User: The target is a DUF3237 domain-containing protein from Actinomycetes, possibly a single domain of it. Where does this nanobody sit on it?

Target: MTLIETRNDVLMLVGREDFTPPRSFGGASATATHDCVAFAVGEGPVTVELTPVAAGGLQPLGEFVIEAEGLLSLRDVWNKEYDAAGVTPGLTRVAVLGDDPDAPTHVALVFSAAD

Starting nanobody: EVQLVESGGGLVQPGGSLRLSCAASGRTFNISIMAWYRQAPGKGRELVAGISYDGYTFYADSVKGRFTISRDNAKNTLYLQMNSLRPEDTAVYYCVAYAYEAASGGRGLGTTTDYWGQGTLVTVSS

Co-folded model of the target and the binder:
């Protein structure tokens, strides 16, 4: 569980260093490219869990499959890394859960092998 | 619903080549990633190669330089060209499509649904 003080309202979970960020959210709370999940957060401190274990007490904000080269890396839009988790290289399923659909202050990123 | 049908598997000698095809039908316009997985007897499935809708490709280390994935979006068909085949490439090869669905009107959850083919057997043996 990582406490992040961000001035931006977007965080990213990326599967490889040369990732492609999404261009827009299209009105959704979270979105993805083939190697990056982006999700909205509230201004100020936000707690983010990056975990393989199902989280309770949070509502689903999205679920995506991305390519990862052995690591998932939690970053802000300035590419600063706040947390990382080892994963099997290949396709990883990421569930985004939060306490609020528009401006969460607590987010869980639950990952598993896509298969 | 997306339906996937693989073809092109068979028996081949070490060093030989095969080309696998996977035809996608049904509601295919939302497919964002297609991939090949393989499963040898008694083992788990493993990723072989994948391709995004916009053409980005990625490969397992064990097949890099030998296999080439490609996708014809107009025909909704995925290909795997397999060269320099080895006995350890023996497996059932599965085509997989990952389709992203947004909620109506852009509200709510983005989700990925995965669709799997029936598999095609590749045997590499002398």
């Amino acid at each position: 569980m990582t406490l992040i003080e961000t001035r931006n309202d977007v965080l990213m979970l990326v599967g490889r260093e040369d990732f492609t960020p999404p261009r827009s959210f299209g009105g959704a709370s979270a979105t993805a490219t083939h190697d990056c999940v982006a999700f909205a957060v509230g201004e100020g401190p936000v707690t983010v869990e990056l975990t393989p274990v199902a989280a309770g007490g949070l509502q689903p904000l999205g679920e995506f499959v991305i390519e990862a080269e052995g690591l998932l890396s939690l970053r802000d839009v300035w590419n600063k890394e706040y947390d990382a988790a080892g994963v099997t290289p290949g396709l990883t399923r990421v569930a985004v859960l939060g306490d609020d659909p528009d401006a969460p202050t607590h987010v869980a990123l639950v990952f598993s092998a896509a298969d | 619903e997306v339906q996937l049908v693989e073809s092109g598997g068979g028996l081949v000698q070490p060093g030989g080549s095969l080309r696998l095809s996977c035809a996608a039908s049904g509601r295919t316009f939302n497919i964002s990633i297609m991939a090949w997985y393989r499963q040898a007897p008694g083992k788990g499935r493993e990723l072989v190669a994948g391709i995004s809708y916009d053409g980005y490709t990625f490969y397992a280390d064990s097949v890099k330089g030998r296999f080439t994935i490609s996708r014809d979006n107009a025909k909704n068909t995925l290909y795997l060209q397999m060269n320099s085949l080895r006995p350890e490439d023996t497996a059932v090869y599965y085509c997989v499509a990952y389709a992203y669905e947004a909620a109506s009107g852009g509200r709510g959850l983005g989700t990925t649904t995965d669709y799997w083919g029936q598999g095609t057997l590749v045997t590499v043996s002398s």

Advisor: It covers the target strands carrying Pro60 to Glu67, Leu91 and Arg93, along with loop residues such as Arg16 and His34. Numbering is sequential along each chain and follows no antibody scheme. All structures and binding effects here are computed, and only experiments could confirm them. Each variant is compared with its parent, the best design so far.

User: What do G108N and T112F do in CDR3?

Advisor: Together they are expected to hurt. In the parent, Gly108 grazes target Ala28 and Ser29, while Thr112 hydrogen-bonds to target Glu63 and Arg93 and rests against Phe64 and Val65. Phenylalanine may be too bulky there, but the variant has no reliable pose to show it.

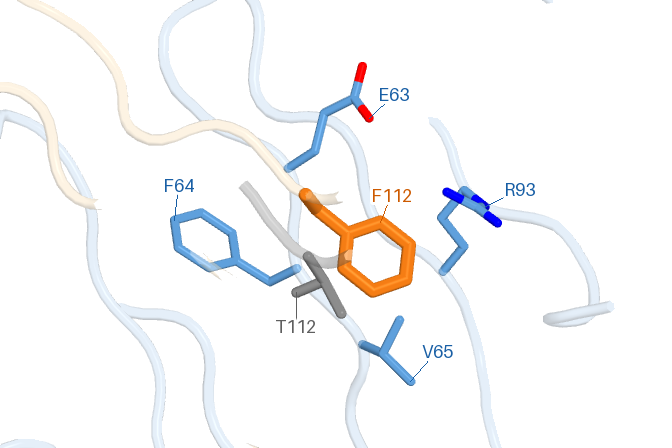
T112F beside target Glu63, Phe64, Val65 and Arg93, with the old side chain gray, the new one orange and the target blue. Only one of the repeated predictions is pictured each time, with dashes for its possible hydrogen bonds; the text goes by what most predictions agree on, which may be fewer bonds.

User: And S52E with Y56W, in CDR2?

Advisor: This variant ranks lower. Both original residues lean on target His34, and Tyr56 also hydrogen-bonds to target Arg16. The larger replacements may not fit, though their placement is uncertain.

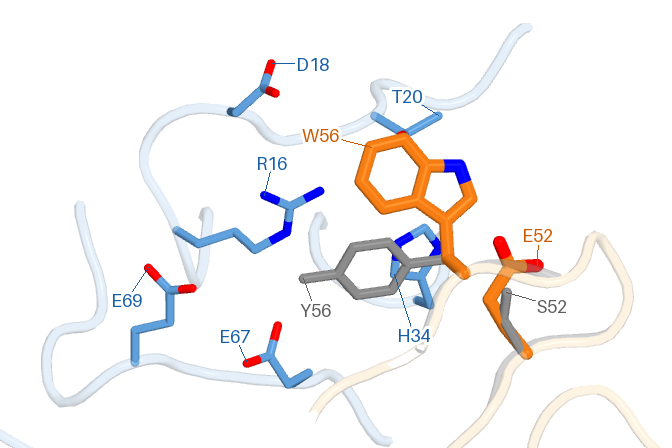
S52E and Y56W laid onto the parent's pose, near target Arg16 and His34.

User: What about F58K alone?

Advisor: It is expected to reduce affinity. Phe58 in CDR2 lies against target Glu67 and Leu91. No dependable pose emerges for lysine, but a flexible, charged chain probably covers leucine less well than an aromatic ring.

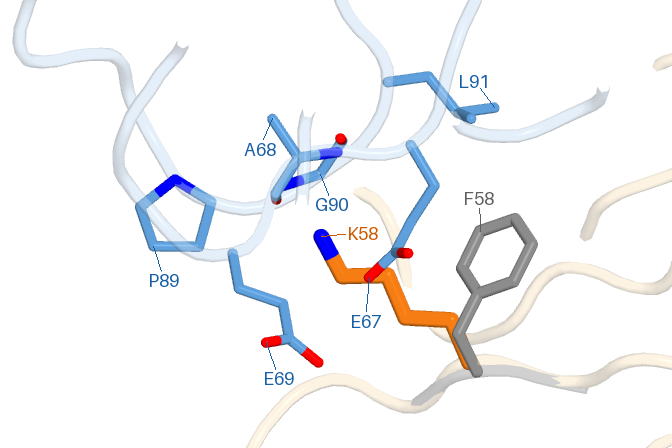
F58K laid onto the parent's pose, near target Glu67 and Leu91.

User: How do D54F and G108T fare?

Advisor: They rank below the parent. Asp54 in CDR2 only brushes target His34, and Gly108 is similarly peripheral. With the variant's pose unresolved, these light contacts don't explain the loss.

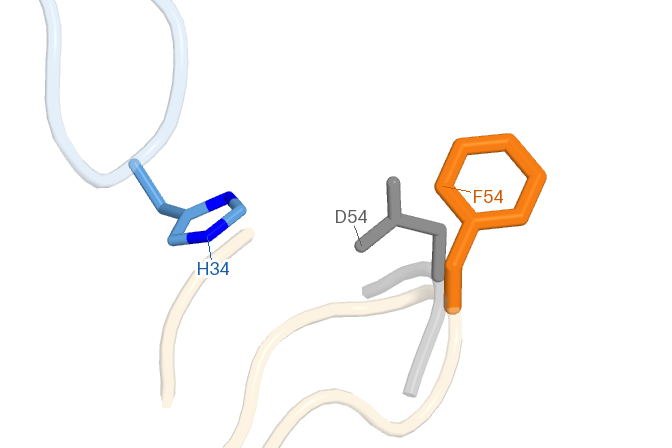
D54F laid onto the parent's pose, beside target His34.

User: Suppose F58K is paired with G106I?

Advisor: That pair is expected to hurt. Gly106 in CDR3 just reaches target Gly27, and the new complex cannot be placed reliably. Losing the Phe58 ring may be enough to account for the result.

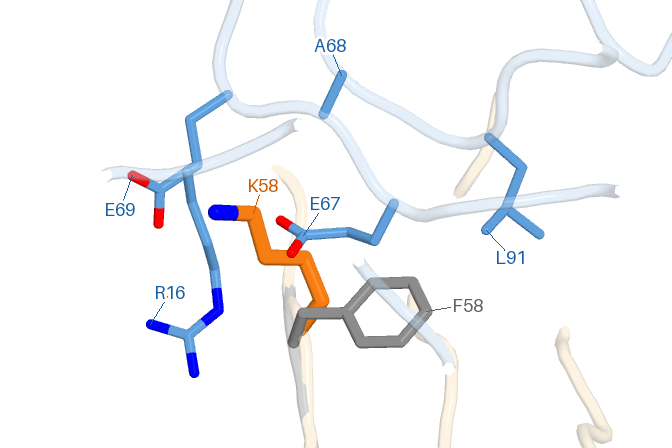
F58K overlaid on the parent's pose, with target Arg16, Glu67 and Leu91.

User: What happens with L109I and G110Y in CDR3?

Advisor: They are expected to enhance affinity greatly, and this variant becomes the parent. Tyr110 keeps glycine's backbone hydrogen bond to target Glu63 and adds packing against Ala28 and Phe64. Ile109 holds target Leu61 but gives up Pro60. Elsewhere, binder Tyr100 and Thr111 gain contacts, while Leu47 leaves target Leu91. The new ring plausibly fills space that glycine leaves empty, although neither mutation is tested alone.

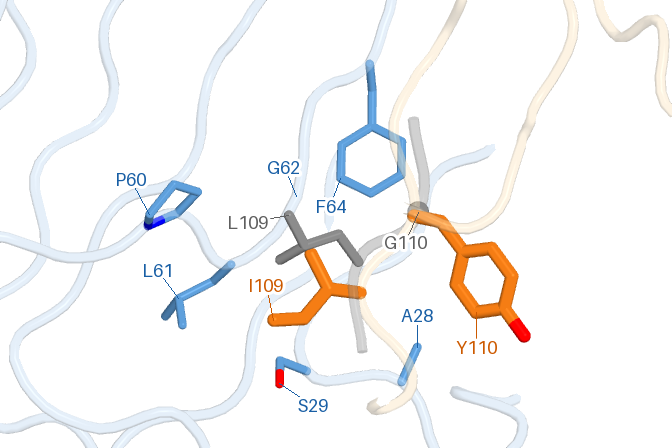
L109I and G110Y with target Ala28, Pro60, Leu61 and Phe64.

User: What does S32D do in CDR1?

Advisor: It is expected to help, and it is carried forward. Ser32 has no consistent contact, and Asp32 only skims target Thr33 and His34, so the benefit may be indirect. Binder Leu47 regains target Leu91, Tyr100 trades packing on target Ala32 for a hydrogen bond to Thr31, and Tyr98 loses target Ala114. A hydrogen bond from binder Thr112 also shifts along the target backbone, from Glu63 to Val65.

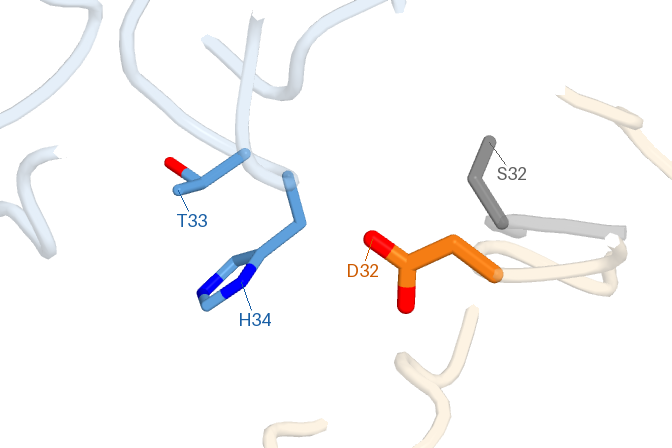
S32D beside target Thr33 and His34.

User: How about T111V with T112V?

Advisor: The variant ranks higher and becomes the parent. Position 111 stays in light contact with target Glu63. Val112 loses threonine's hydrogen bonds to target Glu63 and Val65, but packs along Glu63, Phe64 and Val65 and keeps its backbone bond to Arg93. Binder Tyr100 switches its hydrogen bond to the target's Val65 backbone, Tyr98 regains target Ala114, and Gly108 loses a backbone bond to target Ser29. Valine is threonine's size with a methyl replacing the hydroxyl, which may suit this largely nonpolar patch, but the credit belongs to the pair.

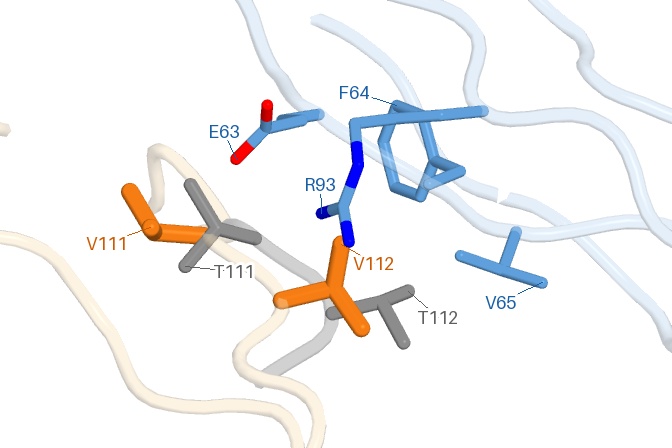
T111V and T112V with target Glu63, Phe64, Val65 and Arg93.

User: And I109S with V112R?

Advisor: A large drop in affinity is expected. The parent's Ile109 covers target Leu61, and its Val112 sits close to target Arg93. The variant has no trustworthy pose, but serine offers little nonpolar surface, and arginine would bring bulk and positive charge near another arginine.

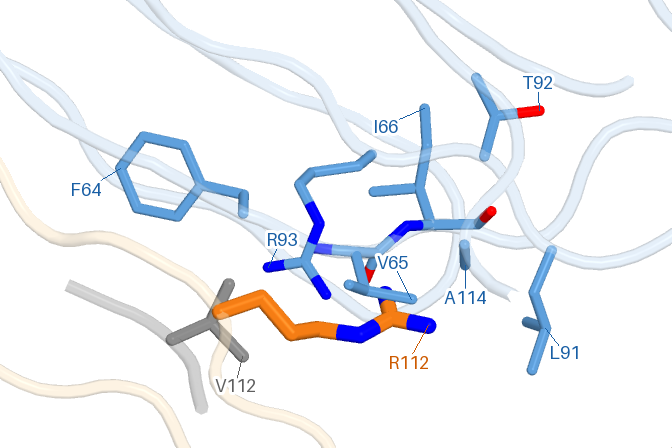
V112R laid onto the parent's pose, near target Phe64, Val65 and Arg93.

User: What comes of F58K with Y110L?

Advisor: This one ranks far lower. Lys58 still touches target Glu67 but loses Leu91. Leu110 keeps the backbone bond to target Glu63 and packs against Ala28, Thr31 and Phe64. Since F58K alone ranks lower in the starting design, it probably contributes, though leucine may also replace the tyrosine ring poorly.

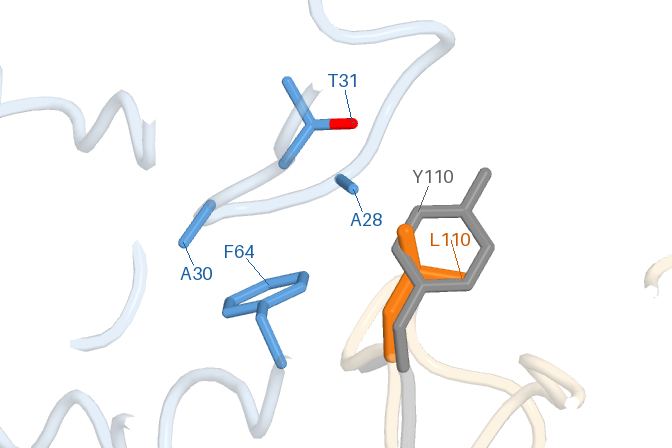
Y110L among target Ala28, Ala30, Thr31 and Phe64.

User: What is the effect of R107H in CDR3?

Advisor: Predicted affinity is essentially unchanged, and the parent keeps Arg107. Its salt bridge to target Asp102 gives way to histidine hydrogen bonds with Asp102 and Ser29, while binder Gly108 recovers its backbone bond to Ser29. One set of polar contacts seems to offset the other.

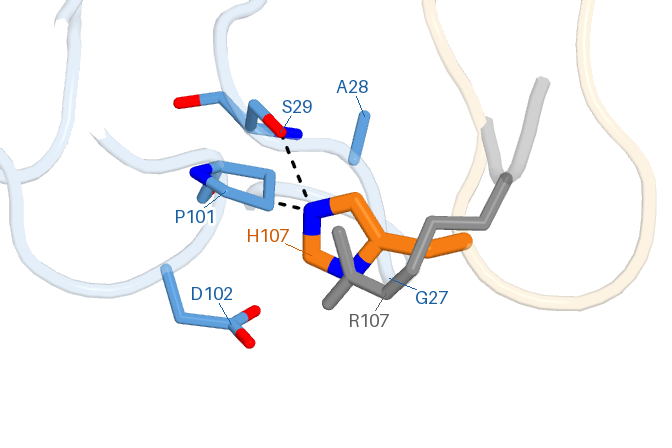
R107H near target Ser29 and Asp102.

User: How do Y100F and G108D compare with the parent?

Advisor: They are expected to hurt considerably. Phe100 in CDR3 still meets target Phe64 but lacks the hydroxyl that bonds to the Val65 backbone. Asp108 presses on target Ala28, which glycine only grazes. Either the missing bond or a less flexible loop could be responsible.

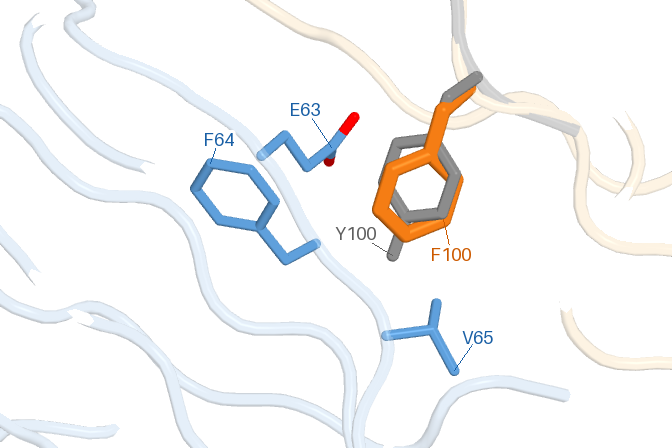
Y100F beside target Glu63, Phe64 and Val65.

User: What about A35V with Y100M?

Advisor: That variant falls far down the ranking. Met100 keeps contact with target Phe64 but loses the Val65 hydrogen bond. In CDR1, Val35 sits more firmly on target Leu91 than alanine does, yet binder Ile33 loses target His34 and Leu91, and framework Tyr37 loses target Asp115. The added bulk may displace these neighbours.

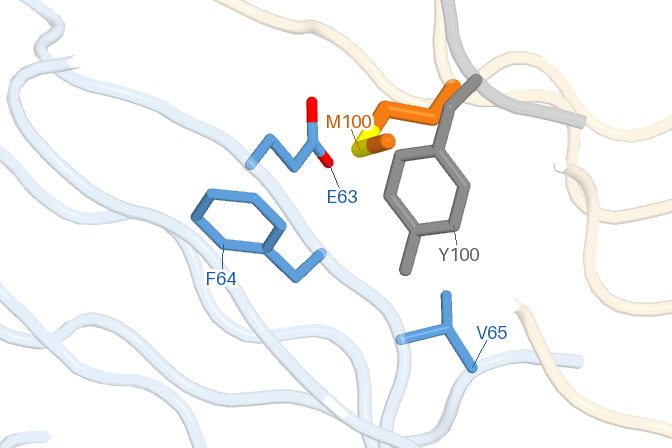
Y100M beside target Glu63, Phe64 and Val65.

User: And Y100D with R107S?

Advisor: Reduced affinity is expected. Neither new residue holds a lasting contact, so the packing on target Phe64, the bond to Val65 and the salt bridge to Asp102 disappear from these positions. Both side chains are probably too short to reach.

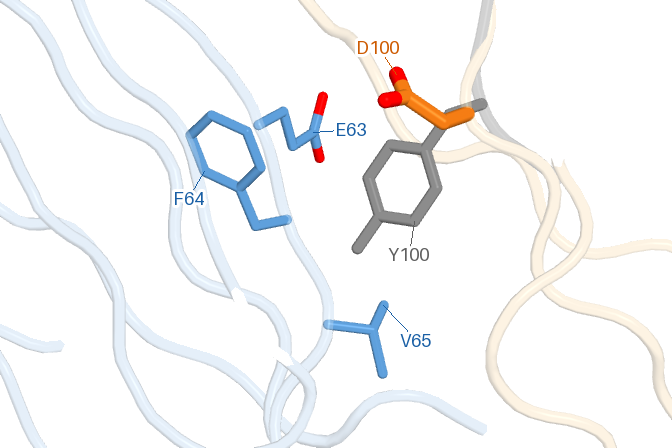
Y100D with target Glu63, Phe64 and Val65.

User: What do Y98M and G108M do?

Advisor: They rank far below the parent. Tyr98 in CDR3 spans target Val65, Leu91 and Ala114, a nonpolar patch that a broad ring may cover better than methionine. No clear pose is predicted, and replacing Gly108 could matter too.

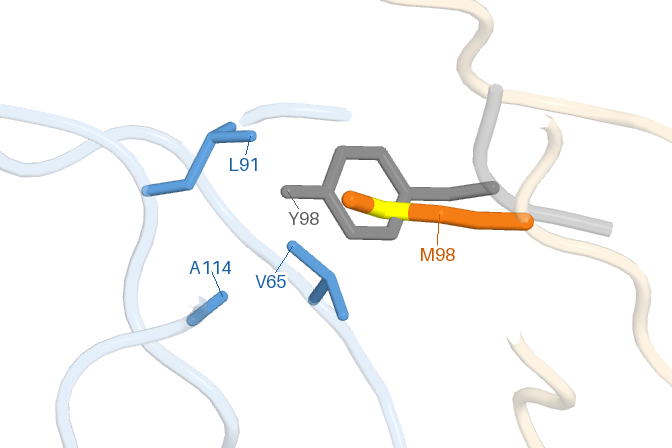
Y98M with target Val65, Leu91 and Ala114.

User: How does Y100D fare with I109G?

Advisor: The pair is expected to reduce affinity sharply. It removes the ring on target Phe64, the hydroxyl bonded to Val65 and the side chain covering Leu61. The loss exceeds that of Y100D with R107S, suggesting that Ile109 matters, though the variant's pose is uncertain.

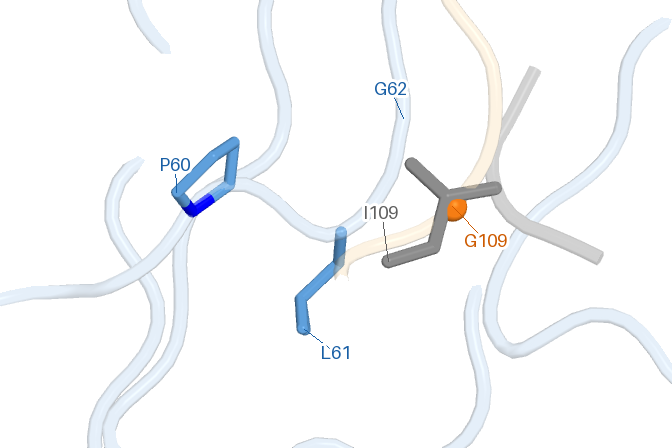
I109G beside target Pro60, Leu61 and Gly62.

User: Which design ranks highest overall?

Advisor: The one carrying S32D, L109I, G110Y, T111V and T112V. It ranks far above the start, and its interface is confidently predicted.

Its sequence: EVQLVESGGGLVQPGGSLRLSCAASGRTFNIDIMAWYRQAPGKGRELVAGISYDGYTFYADSVKGRFTISRDNAKNTLYLQMNSLRPEDTAVYYCVAYAYEAASGGRGIYVVTDYWGQGTLVTVSS

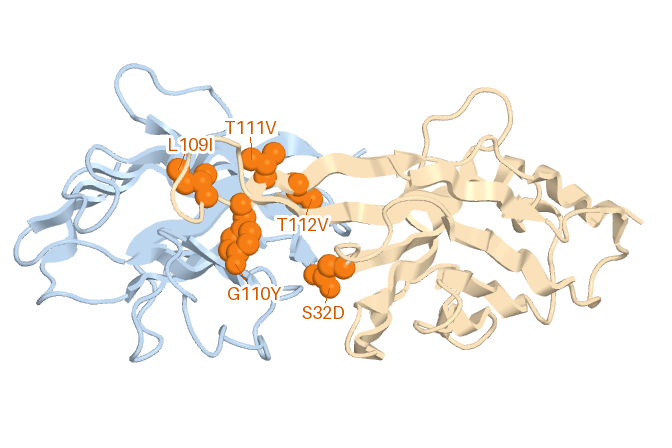
The whole complex, with the target pale blue, the binder pale orange and side chains that differ from the start as orange spheres.

User: What does this target want from a binder?

Advisor: The predictions favor a CDR3 that lays nonpolar side chains along the target strand from Leu61 to Val65 while hydrogen-bonding to its backbone. That means binder Ile109 on Leu61, a ring such as Tyr110 against Ala28 and Phe64, a compact Val112, and Tyr100 with its hydroxyl at Val65. Aromatic binder residues Phe58 and Tyr98 cover target Leu91, while Ser52 and Tyr56 meet target His34. Around this core, binder Asp114 pairs with target Arg93, and either arginine or histidine at 107 serves target Asp102.

They disfavor lysine at binder position 58. On the weaker evidence of paired mutations, they also disfavor bulk at 112, a very small residue at 109, larger residues at 52 and 56, and replacing Tyr98 or Tyr100. Every variant that replaces Gly108 ranks lower too, though each carries a second mutation.